Client: The target is an output domain-containing halobacterial protein from Halosimplex pelagicum.

Target sequence: MDGLSQECVAVRRTYDSTATNPSIAVLEALADIKNKRPEELSGPNQPRLYDKVDTDALDQLLTDSEDLTVSFQFEQYRIRVTERELTVTLE

Starting nanobody, numbered sequentially: QVQLVESGGGLVQPGGRLRLSCAASGFTLSNARVQWYRQSPGTERELVAAIIVRYAITDYGDSVKGRFTISRDNAKTTVYLEMNSLKPEDTATYYCSARQAGRTYWGRGTQVTVSS

In silico complex, binder last:
């Protein structure tokens, strides 16, 4: 790279979207990065994933489409998710 | 046979309480997000409460915050909506729905009537 910061991949994993909704897989990945249980990501003065992202729309979109990647920012992270894979990078 | 069955609706006085149940038959809700909606004739359907069942992560509509509580049983086959301090404005048909693995399931609804 010609002087640009490289993104740091914090998580790269596959998941089974027939067993776990994409939005829940993302929640689990964020919890792992923070070394917390998913229920611990809720709290006063903390942004919650489901307050910042329409998780129903995310789940429906990724279930209805093949070869689609959804990318969005949450806190300092860039999240990219498909029907079978997700990555979380620090930006 | 996969279905959701609501129960617990009825007639109650203002200030009263009711507990609704949404029971899954033929599947578990462990991997679902379950939502309670309500609708009165001539109005749009309103989200009341939601729960990510596996983690008991909850959310509420503004009109019911502090009065309603969504929960689930340990077996994760039933989701509850405990409704306290009921008002005439809470009168509606209440529906539960579950989204799991890209599929959405709906119950048939249960009537709640709050009448002075």
């Amino acid at each position: 790279m010609d002087g640009l910061s490289q993104e740091c991949v914090a998580v790269r994993r596959t998941y089974d979207s027939t067993a776990t909704n994409p939005s829940i897989a993302v929640l689990e990945a964020l919890a792992d990065i923070k070394n917390k249980r998913p229920e611990e990501l809720s709290g006063p003065n903390q942004p919650r994933l489901y307050d910042k992202v329409d998780t129903d729309a995310l789940d429906q979109l990724l279930t209805d489409s093949e070869d689609l990647t959804v990318s969005f920012q949450f806190e300092q992270y860039r999240i990219r998710v498909t029907e079978r894979e997700l990555t979380v990078t620090l930006e | 046979q996969v279905q959701l069955v609501e129960s617990g609706g009825g007639l109650v006085q203002p200030g009263g309480r009711l507990r609704l149940s949404c029971a899954a038959s033929g599947f578990t809700l462990s991997n679902a997000r379950v939502q309670w909606y309500r609708q009165s004739p001539g109005t749009e359907r309103e989200l009341v409460a939601a729960i990510i069942v596996r983690y008991a992560i909850t959310d509420y509509g503004d009109s019911v915050k502090g009065r309603f509580t969504i929960s689930r049983d340990n077996a994760k086959t039933t989701v509850y909506l405990e409704m306290n301090s009921l008002k005439p404005e809470d009168t509606a048909t209440y529906y539960c729905s579950a989204r799991q693995a890209g599929r959405t399931y709906w119950g048939r609804g249960t009537q709640v009537t709050v009448s002075s």

Consultant: All structures and effects here are predictions from modelling, untested by experiment.

Client: What does p.Arg33Thr + p.Ile52Ala do to the nanobody?

Consultant: It is predicted to diminish binding sharply. In CDR1, Arg33 hydrogen-bonds to target Thr55 and forms a salt bridge with Asp56; in CDR2, Ile52 rests against target Ile24 and Tyr50. The mutant has no reliable pose, perhaps because these shorter side chains sacrifice both charge pairing and hydrophobic contact.

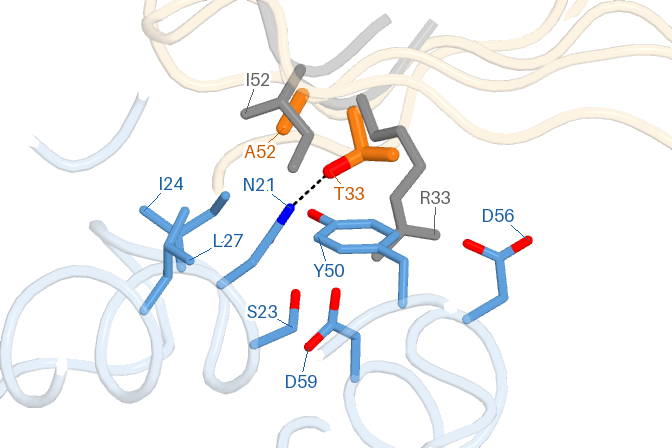
p.Arg33Thr + p.Ile52Ala near target Ile24, Tyr50 and Asp56, with old side chains gray, new ones orange and target residues blue. In every panel, a dashed line is a polar contact in that particular model; a bond that most other predictions lack is treated as absent in the text.

Client: And p.Arg33Leu alone?

Consultant: This is predicted to diminish binding greatly, leaving the pose uncertain. Leucine can neither hydrogen-bond to target Thr55 nor pair with Asp56, which suggests this spot prefers a polar partner.

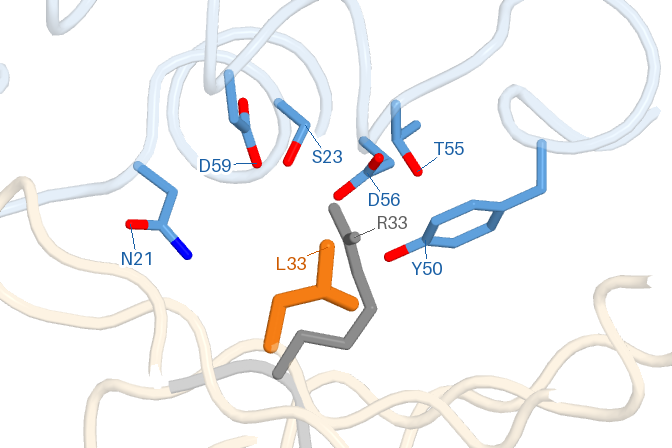
p.Arg33Leu beside target Thr55 and Asp56.

Client: How about p.Asn31Val + p.Ile52Lys?

Consultant: The pair is predicted to diminish binding severely, with no dependable placement. Valine lacks the amide through which CDR1's Asn31 bonds to the target's Ala19 backbone, and lysine brings charge to the Ile24 and Tyr50 patch. Either could be responsible.

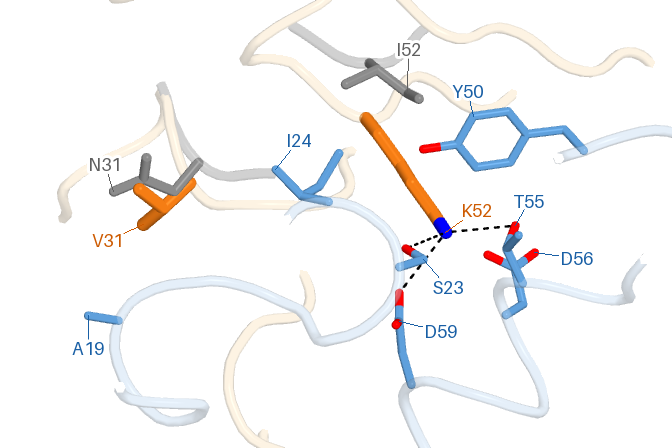
p.Asn31Val + p.Ile52Lys with target Ala19, Ile24 and Tyr50.

Client: What happens with p.Arg33Lys + p.Ile57Trp?

Consultant: Predicted binding is greatly diminished, and the pose is unresolved. Lysine keeps the charge facing target Asp56 but lacks arginine's reach and forked hydrogen-bonding tip. Tryptophan may be too bulky where CDR2's Ile57 meets target Glu39.

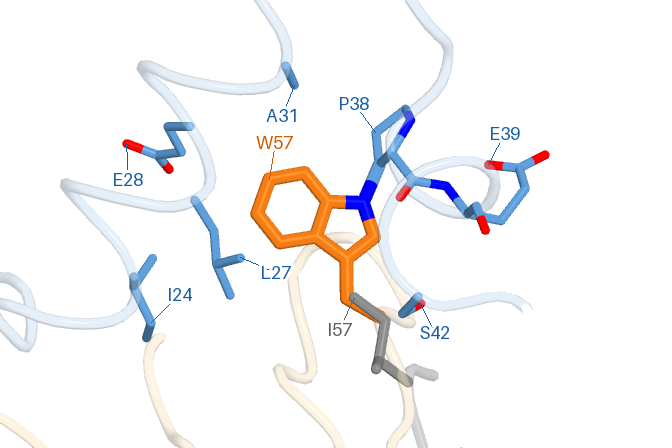
p.Ile57Trp near target Pro38, Glu39 and Ser42.

Client: And p.Tyr55His + p.Ile57Arg?

Consultant: Binding is predicted to stay about level. The parent's Tyr55, in CDR2, hydrogen-bonds to target Glu28 and lies against Glu28, Pro38 and Glu39. The mutant sits differently, with neither new residue consistently touching the target, so it says little about what that site tolerates. The parent stays.

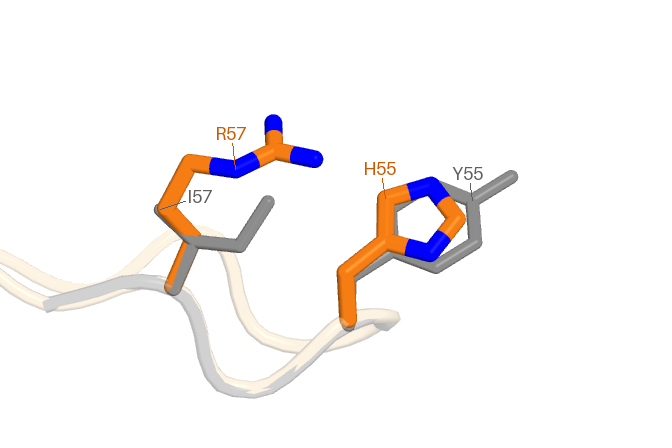
p.Tyr55His + p.Ile57Arg, with the old binder laid onto the new pose and no target residue close enough to draw.

Client: What about p.Tyr55Pro?

Consultant: Proline is predicted to diminish binding dramatically, and no convincing complex emerges. It removes the hydroxyl that reaches target Glu28 and the aromatic ring against Pro38, and may also distort CDR2.

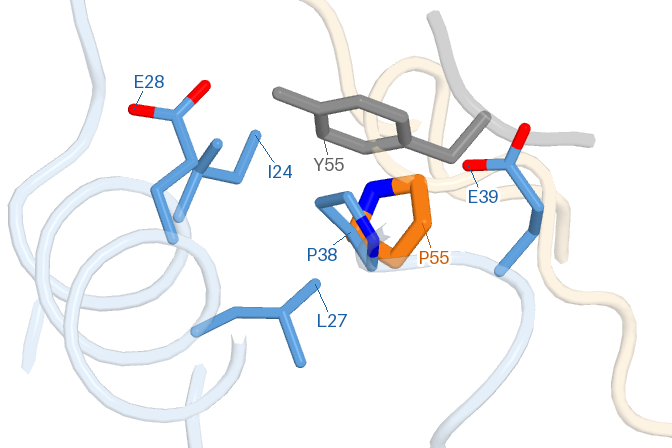
p.Tyr55Pro laid onto the parent's pose, near target Glu28, Pro38 and Glu39.

Client: How does p.Ile57Glu + p.Asp59Glu fare?

Consultant: It is predicted to diminish binding heavily, with no trustworthy pose. The new Glu57 would put negative charge beside target Glu39. The binder's Asp59, in CDR2, pairs with target Arg48 but also lies near Asp51, so lengthening it might trade attraction for repulsion.

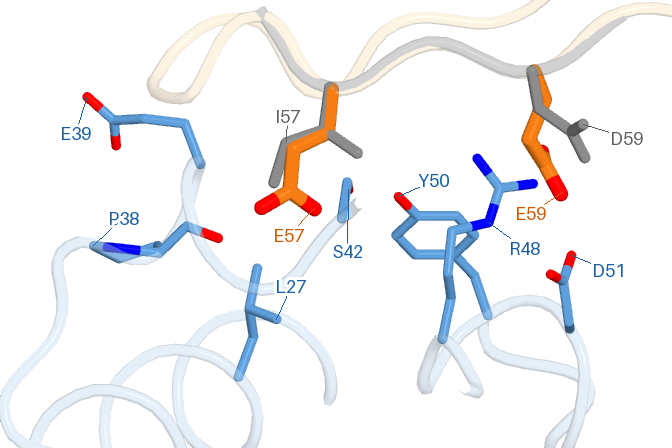
p.Ile57Glu + p.Asp59Glu laid onto the parent's pose, near target Glu39, Arg48 and Asp51.

Client: And p.Arg33Leu + p.Thr58Tyr?

Consultant: Together they are predicted to diminish binding steeply, leaving placement in doubt. Leucine again forfeits the bonds to target Thr55 and Asp56, and causes a large drop by itself. CDR2's Thr58 bonds to target Arg48 through its backbone, and tyrosine's own effect remains unknown.

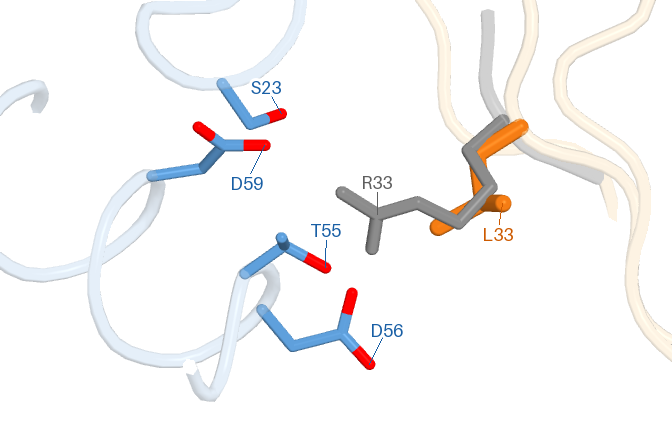
p.Arg33Leu with target Ser23, Thr55 and Asp56.

Client: What of p.Arg33Gln + p.Asp59Gln?

Consultant: Predicted binding is essentially unchanged, so the parent stays. Gln33 only grazes the target around Thr55 and Asp56. Gln59 gives up the salt bridge to target Arg48, but sheds the repulsion from Asp51, leans on Tyr50 and hydrogen-bonds to its backbone. Gains may offset losses; Arg33 is evidently replaceable in this combination.

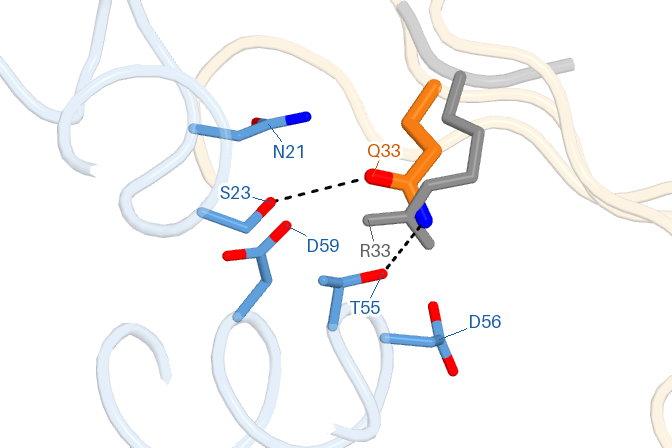
p.Arg33Gln near target Asn21, Thr55 and Asp56.

Client: How about p.Gln35Tyr + p.Tyr55Lys?

Consultant: These are predicted to diminish binding markedly, and the pose becomes unreliable. CDR1's Gln35 just brushes target Asp56, where tyrosine might be crowded. Lys55 would complement target Glu28 and Glu39 in charge, but offers no ring to pack with.

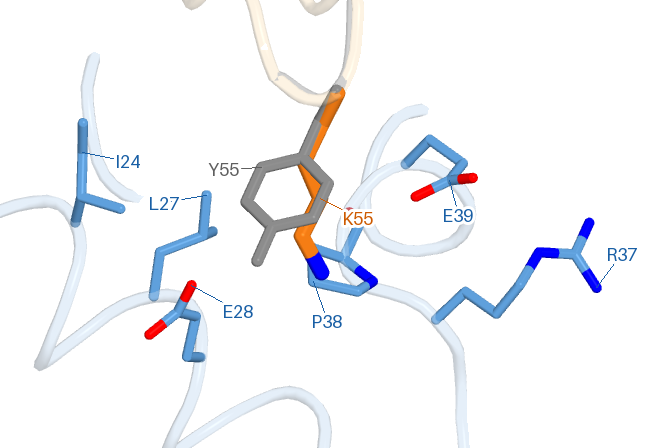
p.Tyr55Lys laid onto the parent's pose, near target Glu28, Pro38 and Glu39.

Client: And p.Tyr55Phe?

Consultant: Even this small change is predicted to diminish binding greatly, with no settled pose. Phenylalanine keeps the ring and lacks only the hydroxyl, which implies that the hydrogen bond to target Glu28 matters in the parent's arrangement.

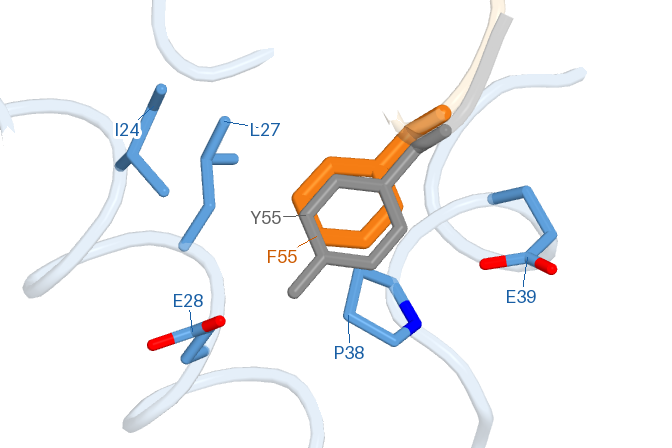
p.Tyr55Phe beside target Glu28, Pro38 and Glu39.

Client: What does p.Ala101Gly + p.Thr104Arg do?

Consultant: This CDR3 pair is predicted to boost binding and becomes the parent. Thr104 has no consistent target contact, whereas Arg104 forms a salt bridge with target Asp56. Gly101 gives up alanine's backbone bond to target Asn21 and most of its contact with Thr18, and the binder's Arg99 also loses its backbone bond to Asn21. The added charge pair plausibly outweighs these losses, though neither mutation is isolated.

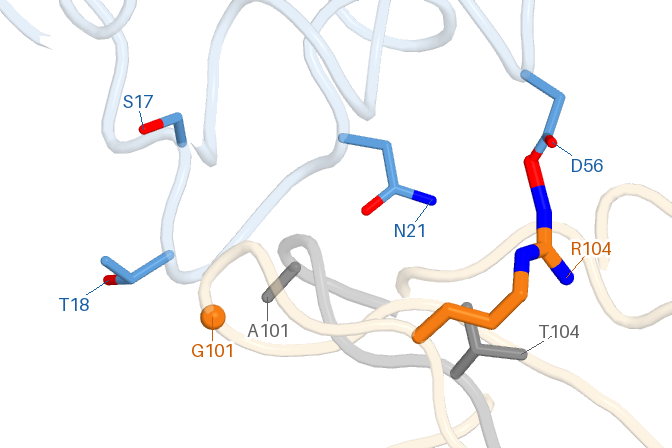
p.Ala101Gly + p.Thr104Arg with target Thr18, Asn21 and Asp56.

Client: And p.Tyr55Arg + p.Arg104Leu?

Consultant: The combination is predicted to diminish binding drastically, without a credible pose. Leu104 cannot keep the new salt bridge to target Asp56, and Arg55 probably cannot reproduce tyrosine's fit against Glu28 and Pro38.

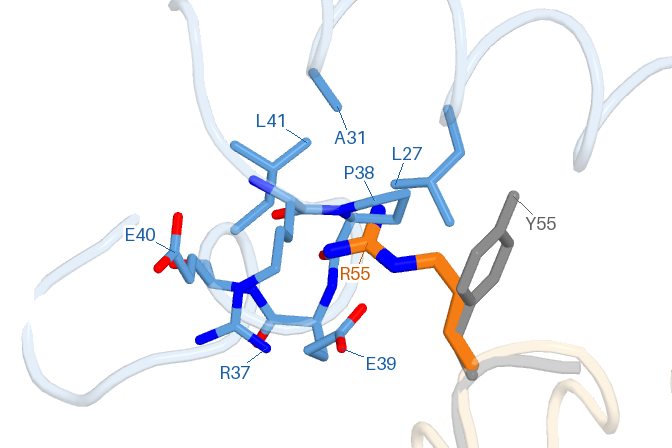
p.Tyr55Arg laid onto the parent's pose, near target Pro38, Glu39 and Glu40.

Client: What about p.Ile52Val + p.Ile57Val?

Consultant: Trimming both is predicted to diminish binding. Val52 keeps target Ile24 but loses Tyr50; Val57 keeps Glu39 and Tyr50 while exchanging Pro38 for Ser42. Elsewhere, the binder's Arg33 regains a bond to target Thr55, but its Lys65 comes near the like-charged target Arg48. Isoleucine's extra carbon seems useful at one or both positions.

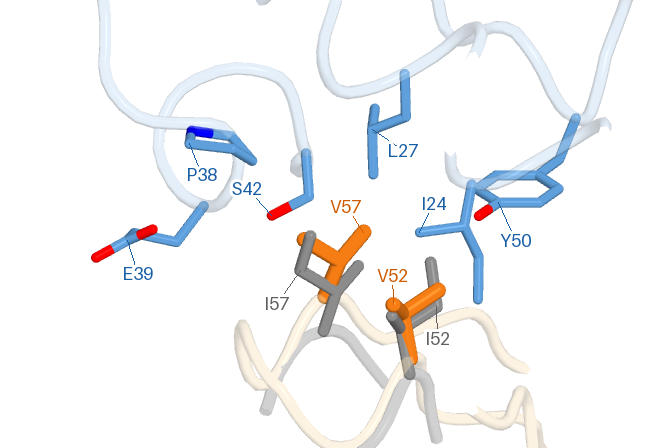
p.Ile52Val + p.Ile57Val among target Ile24, Pro38, Glu39 and Tyr50.

Client: How does p.Asn31Val + p.Arg33Tyr compare?

Consultant: Predicted binding is diminished. Both original residues touch the target only lightly in this parent. Val31 loses steady contact, and Tyr33 skims target Asn21, Ile24, Thr55 and Asp56. The binder's Arg99 and Gly101 even gain backbone bonds to Asn21, so contacts explain little; losing positive charge near an acidic surface may contribute.

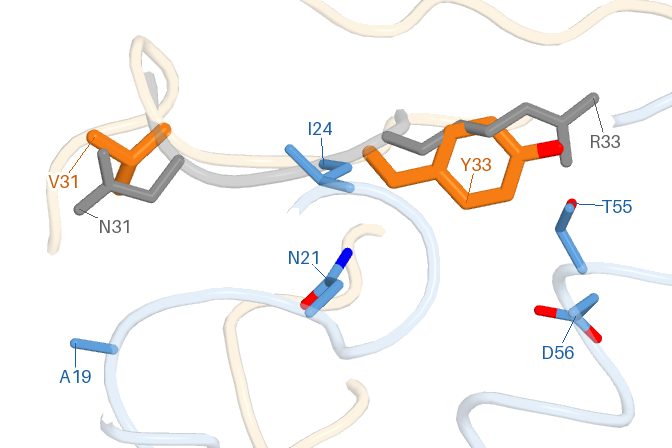
p.Asn31Val + p.Arg33Tyr near target Ala19, Asn21 and Asp56.

Client: And p.Leu29Phe + p.Gln100His?

Consultant: They are predicted to boost binding, and both carry forward. Position 29, in CDR1, makes no lasting target contact before or after. In CDR3, His100 replaces glutamine's bond to the target's Thr18 backbone with glancing contacts, and Ile57 in CDR2 slips off target Tyr50. However, binder residues 99, 101 and 102 all gain backbone bonds to target Asn21, suggesting an indirect benefit from a better-seated loop.

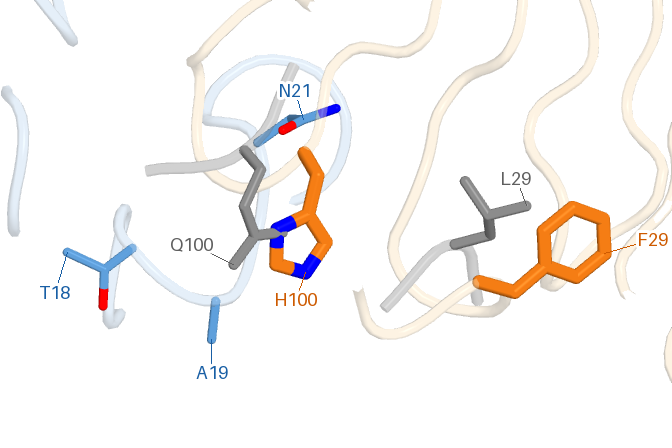
p.Leu29Phe + p.Gln100His, with target Thr18, Ala19 and Asn21.

Client: What happens with p.Asn31Tyr + p.Arg104Asn?

Consultant: This mutant is predicted to diminish binding severely, and its placement is unclear. It replaces the amide that bonds to the target's Ala19 backbone with a bulky ring, and removes a charge paired with Asp56. Either loss could account for it.

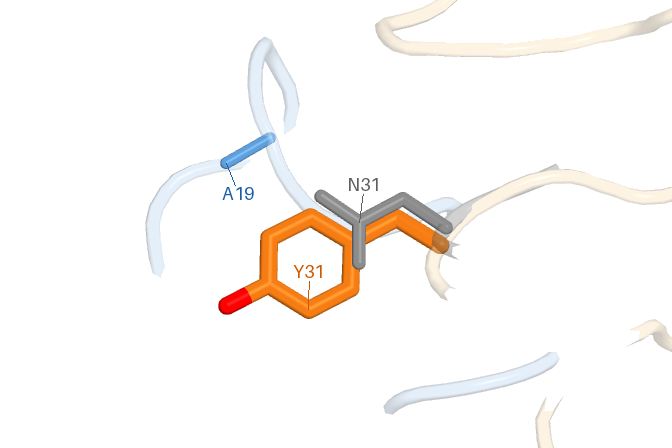
p.Asn31Tyr beside target Ala19.

Client: And p.Gly102Leu?

Consultant: Leucine here in CDR3 is predicted to boost binding, making this the parent. Gly102 offers only backbone bonds, to target Asn21 and Thr63. Leu102 keeps the Thr63 bond, trades the other for backbone pairing with Ser17, and nestles against Ser17, Pro22, Leu62 and Thr63. It appears to fill a partly hydrophobic space that glycine leaves empty. The binder's Thr58 and Arg99 also gain bonds to target Arg48 and Thr63, respectively.

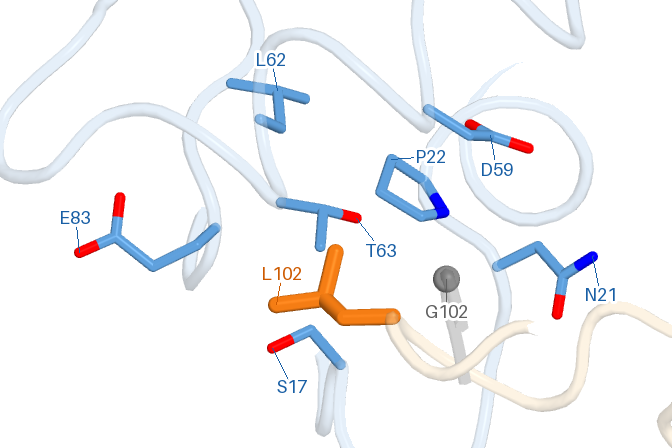
p.Gly102Leu among target Ser17, Pro22, Leu62 and Thr63.

Client: What about p.Asn31Arg + p.Arg99Lys?

Consultant: These are predicted to diminish binding greatly. Arg31 bonds to target Thr20 instead of the Ala19 backbone. Lys99 retains bonds to target Asn21 and Thr63 and contact with its Asp59, but loses the Asp56 salt bridge, the Gln60 bond and the packing against Asn21. Arginine's branched tip probably serves more partners than lysine can, although position 31 may share the blame.

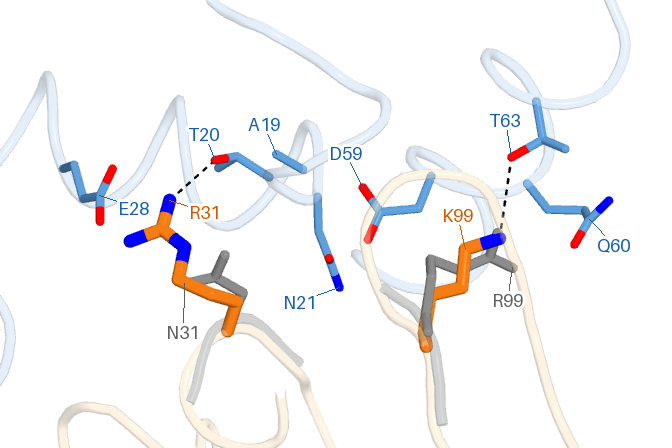
p.Asn31Arg + p.Arg99Lys with target Ala19, Thr20, Gln60 and Thr63.

Client: Which design comes out best?

Consultant: The one carrying p.Leu29Phe + p.Gln100His + p.Ala101Gly + p.Gly102Leu + p.Thr104Arg. Together these are predicted to boost binding greatly over the start, with a confidently modelled interface.

Its sequence: QVQLVESGGGLVQPGGRLRLSCAASGFTFSNARVQWYRQSPGTERELVAAIIVRYAITDYGDSVKGRFTISRDNAKTTVYLEMNSLKPEDTATYYCSARHGLRRYWGRGTQVTVSS

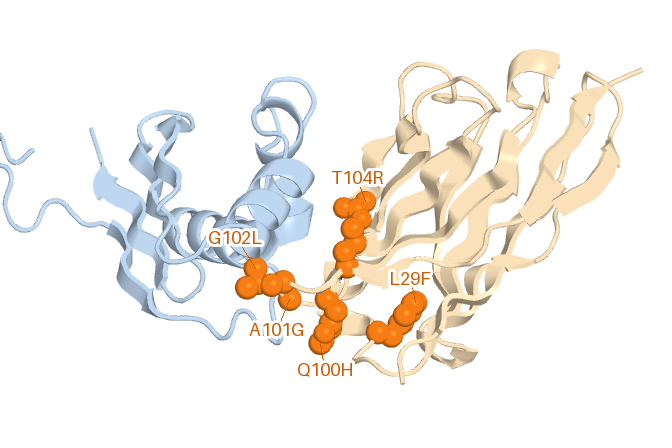
The whole final complex, target pale blue and binder pale orange, with side chains that differ from the start as orange spheres.

Client: So what does this target want from a binder?

Consultant: The predictions favor positive and polar groups around target Asp56, which takes salt bridges from the binder's Arg33, Arg99 and Arg104 and hydrogen bonds from Gln35 and framework Tyr37. They favor CDR3 backbone bonds to target Asn21 and Ser17, leucine at 102 against Pro22 and Leu62, and a small amide at 31 for the Ala19 backbone.

In CDR2, they favor tyrosine at 55, with its hydroxyl on target Glu28, and isoleucines at 52 and 57 covering Ile24, Tyr50, Pro38 and Glu39. The binder's Thr58 backbone and Asp59 engage target Arg48, though that salt bridge appears negotiable.

They argue against leucine at 33, losing the hydroxyl at 55, and shrinking both isoleucines. Less certainly, since the evidence comes from paired mutations, they disfavor an acid beside target Glu39, uncharged residues at 104, and lysine in place of the interface arginines.